Side-chain substitutions in a nanobody against a RelE/ParE family toxin

The target, a type II toxin-antitoxin system toxin of the RelE/ParE family: MVVYKTRWFDRWSRKHGLQDLSLCNAVDEMMAGLYDADLGGGLFKKRIAREGQGKRSGFRTLIATNKGNRWIFVFGFPKNQRSNIDKDEQEALKRLASELLSYTDEDLEKAKLEDELIGVNCHEEN

The starting binder, a nanobody: EVQLQASGGGLVQAGGSLRLSCAASGSTFFELYWAWYRQSPGKERELVAKSYSPSGPYADSVKGRFTISNDAAKNTVDLQMNSLKPEDTAVYYCNAYLVLITGGRVRAQEVWGQGTQVTVSS

Here is the predicted structure of the unmutated complex.
Amino acid sequence: MVVYKTRWFDRWSRKHGLQDLSLCNAVDEMMAGLYDADLGGGLFKKRIAREGQGKRSGFRTLIATNKGNRWIFVFGFPKNQRSNIDKDEQEALKRLASELLSYTDEDLEKAKLEDELIGVNCHEEN
Amino acid sequence: EVQLQASGGGLVQAGGSLRLSCAASGSTFFELYWAWYRQSPGKERELVAKSYSPSGPYADSVKGRFTISNDAAKNTVDLQMNSLKPEDTAVYYCNAYLVLITGGRVRAQEVWGQGTQVTVSS
Repeated sequence: MVVYKTRWFDRWSRKHGLQDLSLCNAVDEMMAGLYDADLGGGLFKKRIAREGQGKRSGFRTLIATNKGNRWIFVFGFPKNQRSNIDKDEQEALKRLASELLSYTDEDLEKAKLEDELIGVNCHEEN
Repeated sequence: EVQLQASGGGLVQAGGSLRLSCAASGSTFFELYWAWYRQSPGKERELVAKSYSPSGPYADSVKGRFTISNDAAKNTVDLQMNSLKPEDTAVYYCNAYLVLITGGRVRAQEVWGQGTQVTVSS
């Protein structure tokens, strides 16, 4: 099992303080069947809770996965900013998910070397 | 938005080589794939190569002679053309299918560059 972020998601998640550990926990939950929606084509919606001071807020994330060895966070937004993605966005993200899930191991290594995909560190030491 | 600019065309003798380059500029994007197409006078535009993987697909007529490659750091895709033949003479177009995120919104978009002329003489 390997977990990735797209370059955009990496920048967005850092801006919002969404830590790699939270992404790893979300993947564990999804492996146990805990996700908010299956959008088809390997694209899933998953809420990630955020500890708040007085008012809890969270994120909705979009993840491309085969539910096995590949988990790629591709988009996200704060829950208090938007309720959902629109139809055109869903279609674009499904095409992105299909492409990412079709990658060979060589394609993945190239994407990592070019910073298009960033590995998620699920080790507590990092 | 995103704009593509192709370059590197020119006149070359049969058996020679050329390297075409296509540079993307504008908004941040995630490319789903790059492609090169070509069009000879009086013919339909044809696919030359796509960058789904390092090995292709390639048109049968260029397999083994042309290599597509991309450089994400420079946002470029190249087409290395070796062992050129007169029948490779055409206008070459770069193409990309992209996912864009602008203003917090996601969009898929096909983008085409301007053509660059390749002429292979006997």

The site centres on a target helix bearing Glu89, Ala92, Leu93, Arg95, Leu96, Glu99 and Leu100, joined by Phe75 from a strand, Trp8 from another helix and Arg82 from a loop. The nanobody meets it with all three CDR loops and some framework. Numbering is sequential along each chain, not by an antibody scheme. Every structure and binding effect described here is inferred by computation, and none has been observed experimentally.

Trial 1. Four binder residues change: phenylalanine 30 to tyrosine, leucine 32 to tyrosine, tyrosine 97 to phenylalanine and alanine 108 to arginine. The combination is predicted to be deleterious. In the starting design, Phe30 and Leu32 of CDR1 lie against target Leu96, while in CDR3 Tyr97 hydrogen-bonds to target Arg95 and Ala108 meets target Ala92. The variant has no reliable pose. Added polarity on a hydrophobic surface and the missing hydroxyl are both possible causes.

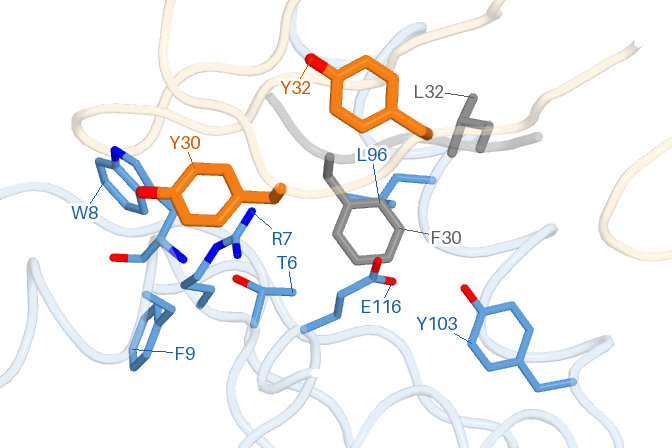
Phenylalanine 30 and leucine 32 to tyrosine, overlaid on the earlier pose near target Trp8, Leu96 and Tyr103, with old side chains gray, new ones orange and target residues blue. In every panel, a dashed line is a polar contact in that particular model; some don't hold up in repeat predictions, and the text doesn't count them.

Trial 2. The substitutions are phenylalanine 30 to valine, isoleucine 101 to lysine, arginine 105 to histidine and valine 106 to lysine. The prediction is strongly deleterious, with no dependable placement of the binder. Its CDR3 residues Ile101 and Val106 normally cover target Phe75. Lysines would bring charge onto that nonpolar patch, though no substitution is isolated here.

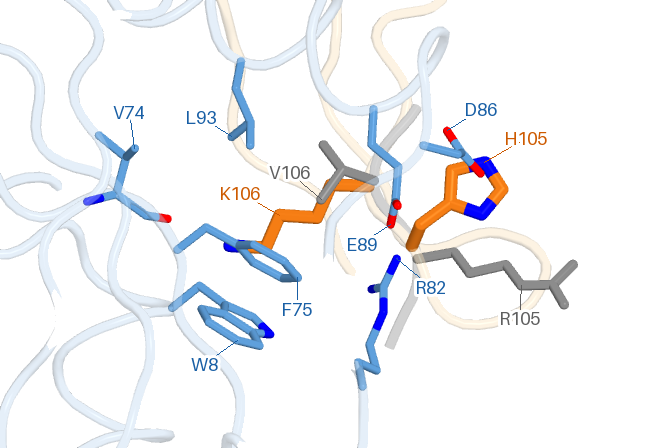
Valine 106 to lysine and arginine 105 to histidine, overlaid on the earlier pose near target Phe75, Glu89 and Leu93.

Trial 3. Changing only valine 106 to serine is predicted to be strongly deleterious. Val106 rests against target Phe75, Glu89 and Leu93, and its backbone hydrogen-bonds to Glu89. The serine variant finds no convincing pose. Serine keeps the same backbone groups, so the loss of the branched side chain probably matters.

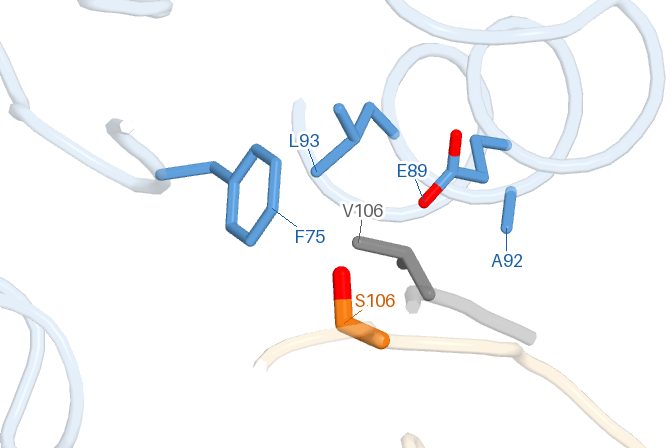
Valine 106 to serine, overlaid on the earlier pose beside target Phe75, Glu89, Ala92 and Leu93.

Trial 4. This variant takes phenylalanine 29 to isoleucine, and leucine 32, proline 54 and arginine 105 each to valine. A strongly deleterious effect is predicted, and the pose becomes uncertain. Of these binder residues, only Leu32 makes substantial contact, with target Leu96 and Glu99. Valine may be too short there, or the other substitutions may disturb the loops.

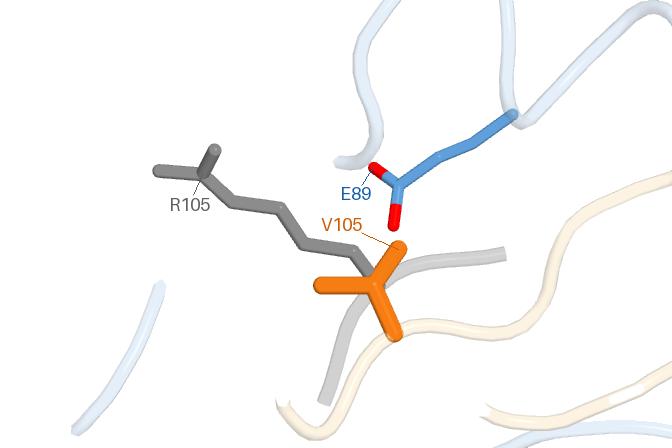
Arginine 105 to valine, overlaid on the earlier pose beside target Glu89.

Trial 5. Serine 53 to valine, in CDR2, is predicted to be neutral. The serine only grazes target Asp107, and valine finds no lasting partner. Framework Ala72 loses its packing against target Glu114 and Glu116 at no evident cost. The working design remains the starting sequence.

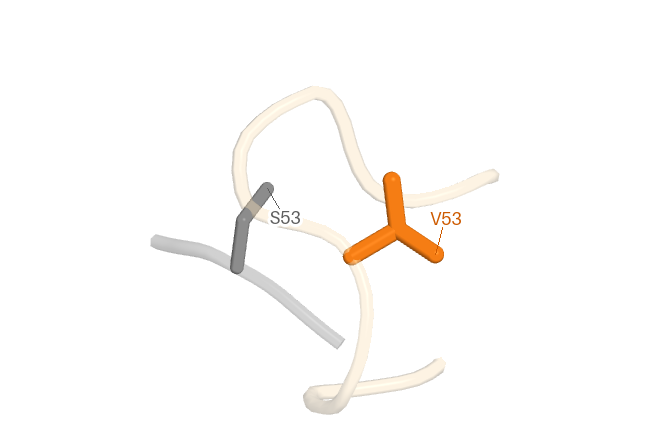
Serine 53 to valine, with the old binder overlaid on the new pose and no target residue near enough to draw.

Trial 6. For valine 99 to proline, in CDR3, the predicted effect is strongly deleterious. Val99 sits against target Leu96, whereas the variant cannot be placed with confidence. Proline lacks a backbone NH and restricts the chain, so it may distort the loop.

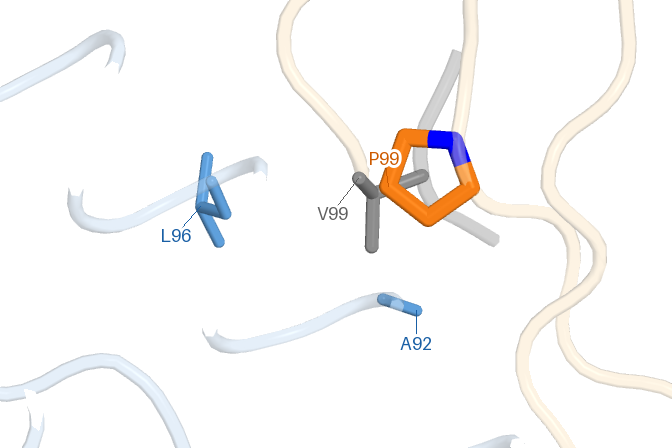
Valine 99 to proline, overlaid on the earlier pose near target Ala92 and Leu96.

Trial 7. Serine 53 to arginine and proline 54 to alanine accompany valine 99 to aspartate and valine 106 to lysine. The set is predicted to be strongly deleterious and yields no trustworthy pose. The CDR2 pair has only marginal contact to lose, but the valines cover target Leu96, Phe75 and Leu93. Burying charges there is the likelier problem, though it is not tested separately.

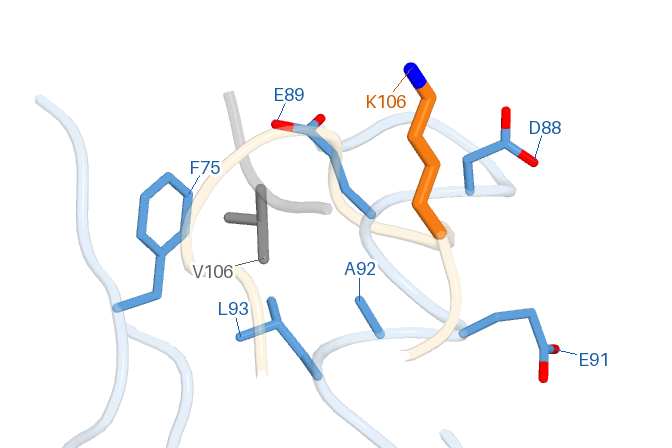
Valine 106 to lysine, overlaid on the earlier pose near target Phe75, Glu89 and Leu93.

Trial 8. Replacing glycine 104 with tyrosine is predicted to be deleterious. This CDR3 glycine hydrogen-bonds through its backbone to target Arg82, and the variant has no settled pose. Glycine allows backbone angles that other residues resist, which the loop may need here.

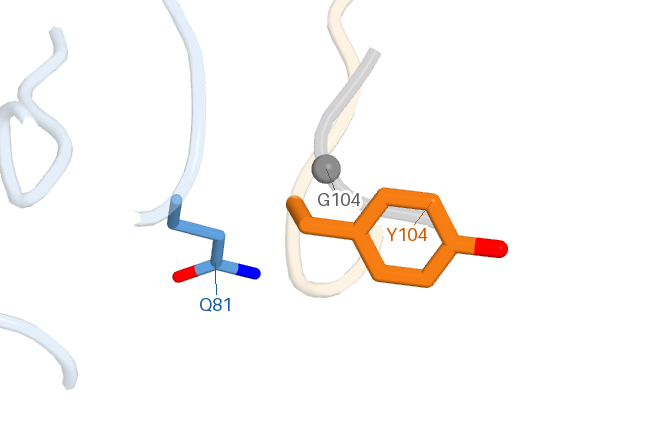
Glycine 104 to tyrosine beside target Gln81.

Trial 9. Threonine 28 to aspartate, in CDR1, is predicted to be beneficial. Threonine has no stable contact, whereas aspartate forms a salt bridge with target Arg11, plausibly exploiting an unused positive charge. Binder Ala72 also gains a backbone hydrogen bond to target Glu114. Asp28 enters the working design.

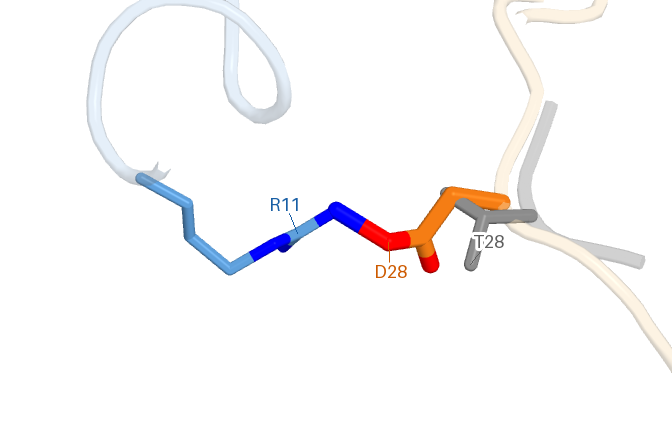
Threonine 28 to aspartate beside target Arg11.

Trial 10. With isoleucine 101 to phenylalanine, the prediction is beneficial. Both side chains contact target Trp8 and Phe75, but a broad ring probably fits this aromatic pair better. Binder Asp28 now packs against Trp8 as well. Phe101 is carried forward.

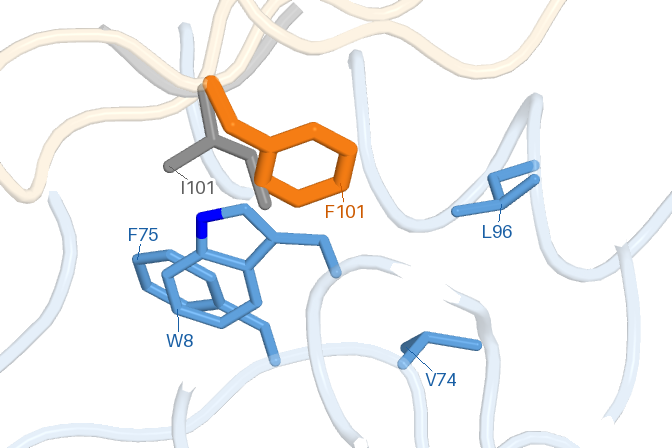
Isoleucine 101 to phenylalanine among target Trp8, Val74, Phe75 and Leu96.

Trial 11. The substitutions are tyrosine 52 to phenylalanine, phenylalanine 101 to methionine, glycine 104 to valine and arginine 107 to asparagine. Together they are predicted to be strongly deleterious. The binder shifts, and its Phe52 gains packing on target Leu96, Leu100, Tyr103 and Glu116. However, position 101 leaves target Trp8 and Phe75, position 104 loses its bond to Arg82, and position 107 loses salt bridges to Asp86 and Glu89. Binder Asp28 also parts from Arg11. The new patch apparently cannot repay these losses.

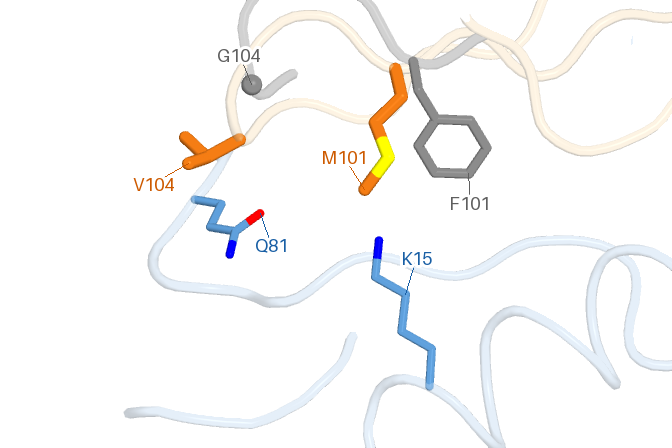
Phenylalanine 101 to methionine and glycine 104 to valine near target Lys15 and Gln81, with the old binder overlaid on the new pose.

Trial 12. Leucine 32 to phenylalanine is predicted to be strongly deleterious. In the working design the leucine contacts target Arg95 and Glu99. The ring keeps these and adds Leu96, but binder Ala72 loses backbone hydrogen bonds to target Arg7 and Glu114. Extra bulk may nudge the binder out of position, although the contacts hardly explain so large an effect.

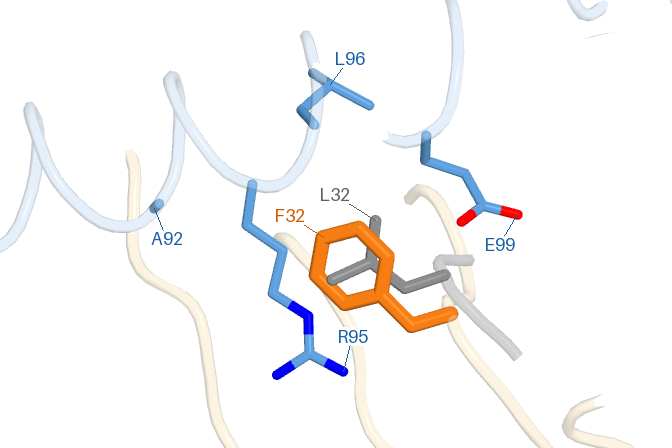
Leucine 32 to phenylalanine beside target Ala92, Arg95, Leu96 and Glu99.

Trial 13. Tyrosine 52 to lysine and serine 53 to arginine are combined with valine 106 to threonine and alanine 108 to leucine. The predicted effect is beneficial. In the binder, Lys52 stays peripheral, Arg53 gains packing on target Tyr103 and Asp107, and Leu108 extends from target Ala92 to Glu91 and Arg95. Thr106, shaped much like valine, preserves that residue's contacts. Binder Tyr97 loses its hold on Arg95. The added packing may explain the gain, but no single substitution can be credited. All four join the working design.

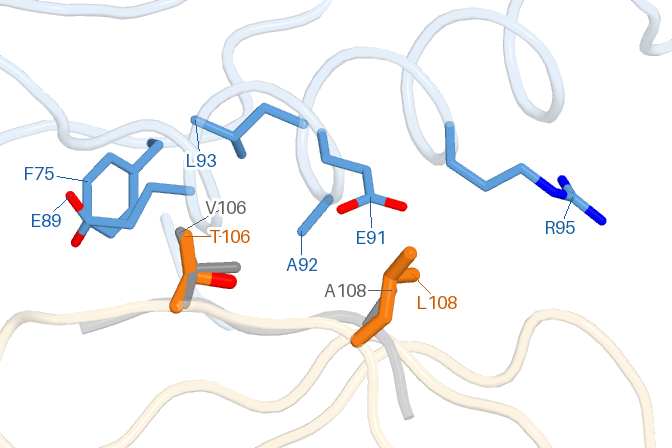
Valine 106 to threonine and alanine 108 to leucine near target Phe75, Glu89, Ala92, Leu93 and Arg95.

Trial 14. Taking threonine 106 to alanine is predicted to be strongly deleterious. Alanine keeps the backbone bond to target Glu89 and still touches Glu89 and Leu93, but no longer reaches Phe75. Alongside the serine result, this suggests that the position needs a side chain branched at the beta carbon to fill the space.

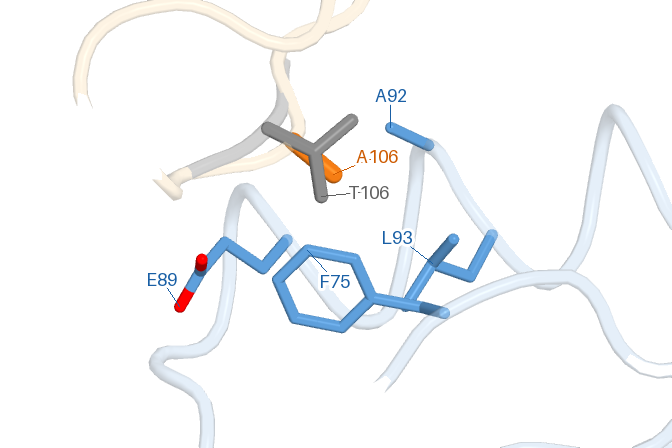
Threonine 106 to alanine beside target Phe75, Glu89, Ala92 and Leu93.

Trial 15. A deleterious effect is predicted for phenylalanine 30 to serine. The ring spans target Leu96, Leu100 and Glu116, while serine reaches only Leu96, probably leaving nonpolar surface uncovered. Binder Ala72 also loses its backbone bond to target Arg7. Phe30 stays.

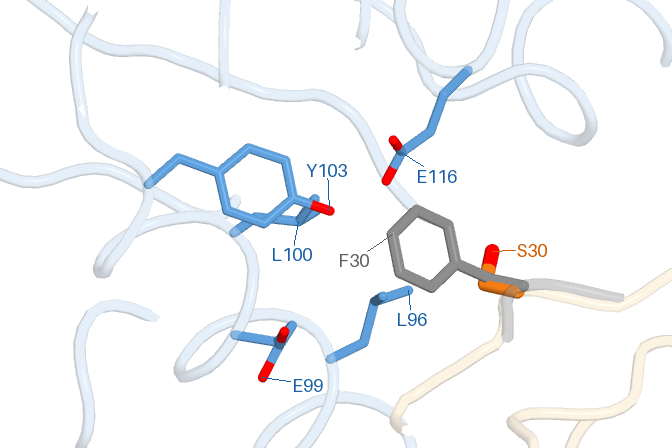
Phenylalanine 30 to serine near target Leu96, Glu99, Leu100, Tyr103 and Glu116.

The best design overall comes from trial 13 and carries Asp28, Lys52, Arg53, Phe101, Thr106 and Leu108. It is predicted to be a large improvement on the start, with a confidently modelled interface.

The final sequence: EVQLQASGGGLVQAGGSLRLSCAASGSDFFELYWAWYRQSPGKERELVAKSKRPSGPYADSVKGRFTISNDAAKNTVDLQMNSLKPEDTAVYYCNAYLVLFTGGRTRLQEVWGQGTQVTVSS

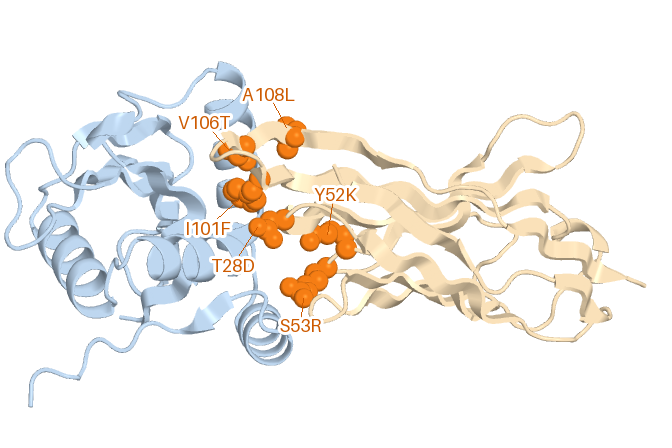
The whole final complex, with the target pale blue, the binder pale orange and side chains that differ from the start as orange spheres.

For this target, the predictions favor a closely fitted hydrophobic centre with polar contacts around it. The binder does best with phenylalanine at 101 against target Trp8 and Phe75, valine or threonine at 106 against Phe75 and Leu93, phenylalanine at 30 over Leu96 and Leu100, valine at 99 on Leu96, and leucine at 32 beside Arg95 and Glu99. At the edges, they favor aspartate at 28 facing target Arg11 and glycine at 104 near Arg82. Arg53 and Leu108 are supported only as part of a group.

The predictions argue against shrinking positions 30 or 106, an aromatic ring at 32, proline at 99 and bulk at 104. Charges at 99, 101 or 106 also look unfavorable, though they appear only in combined substitutions.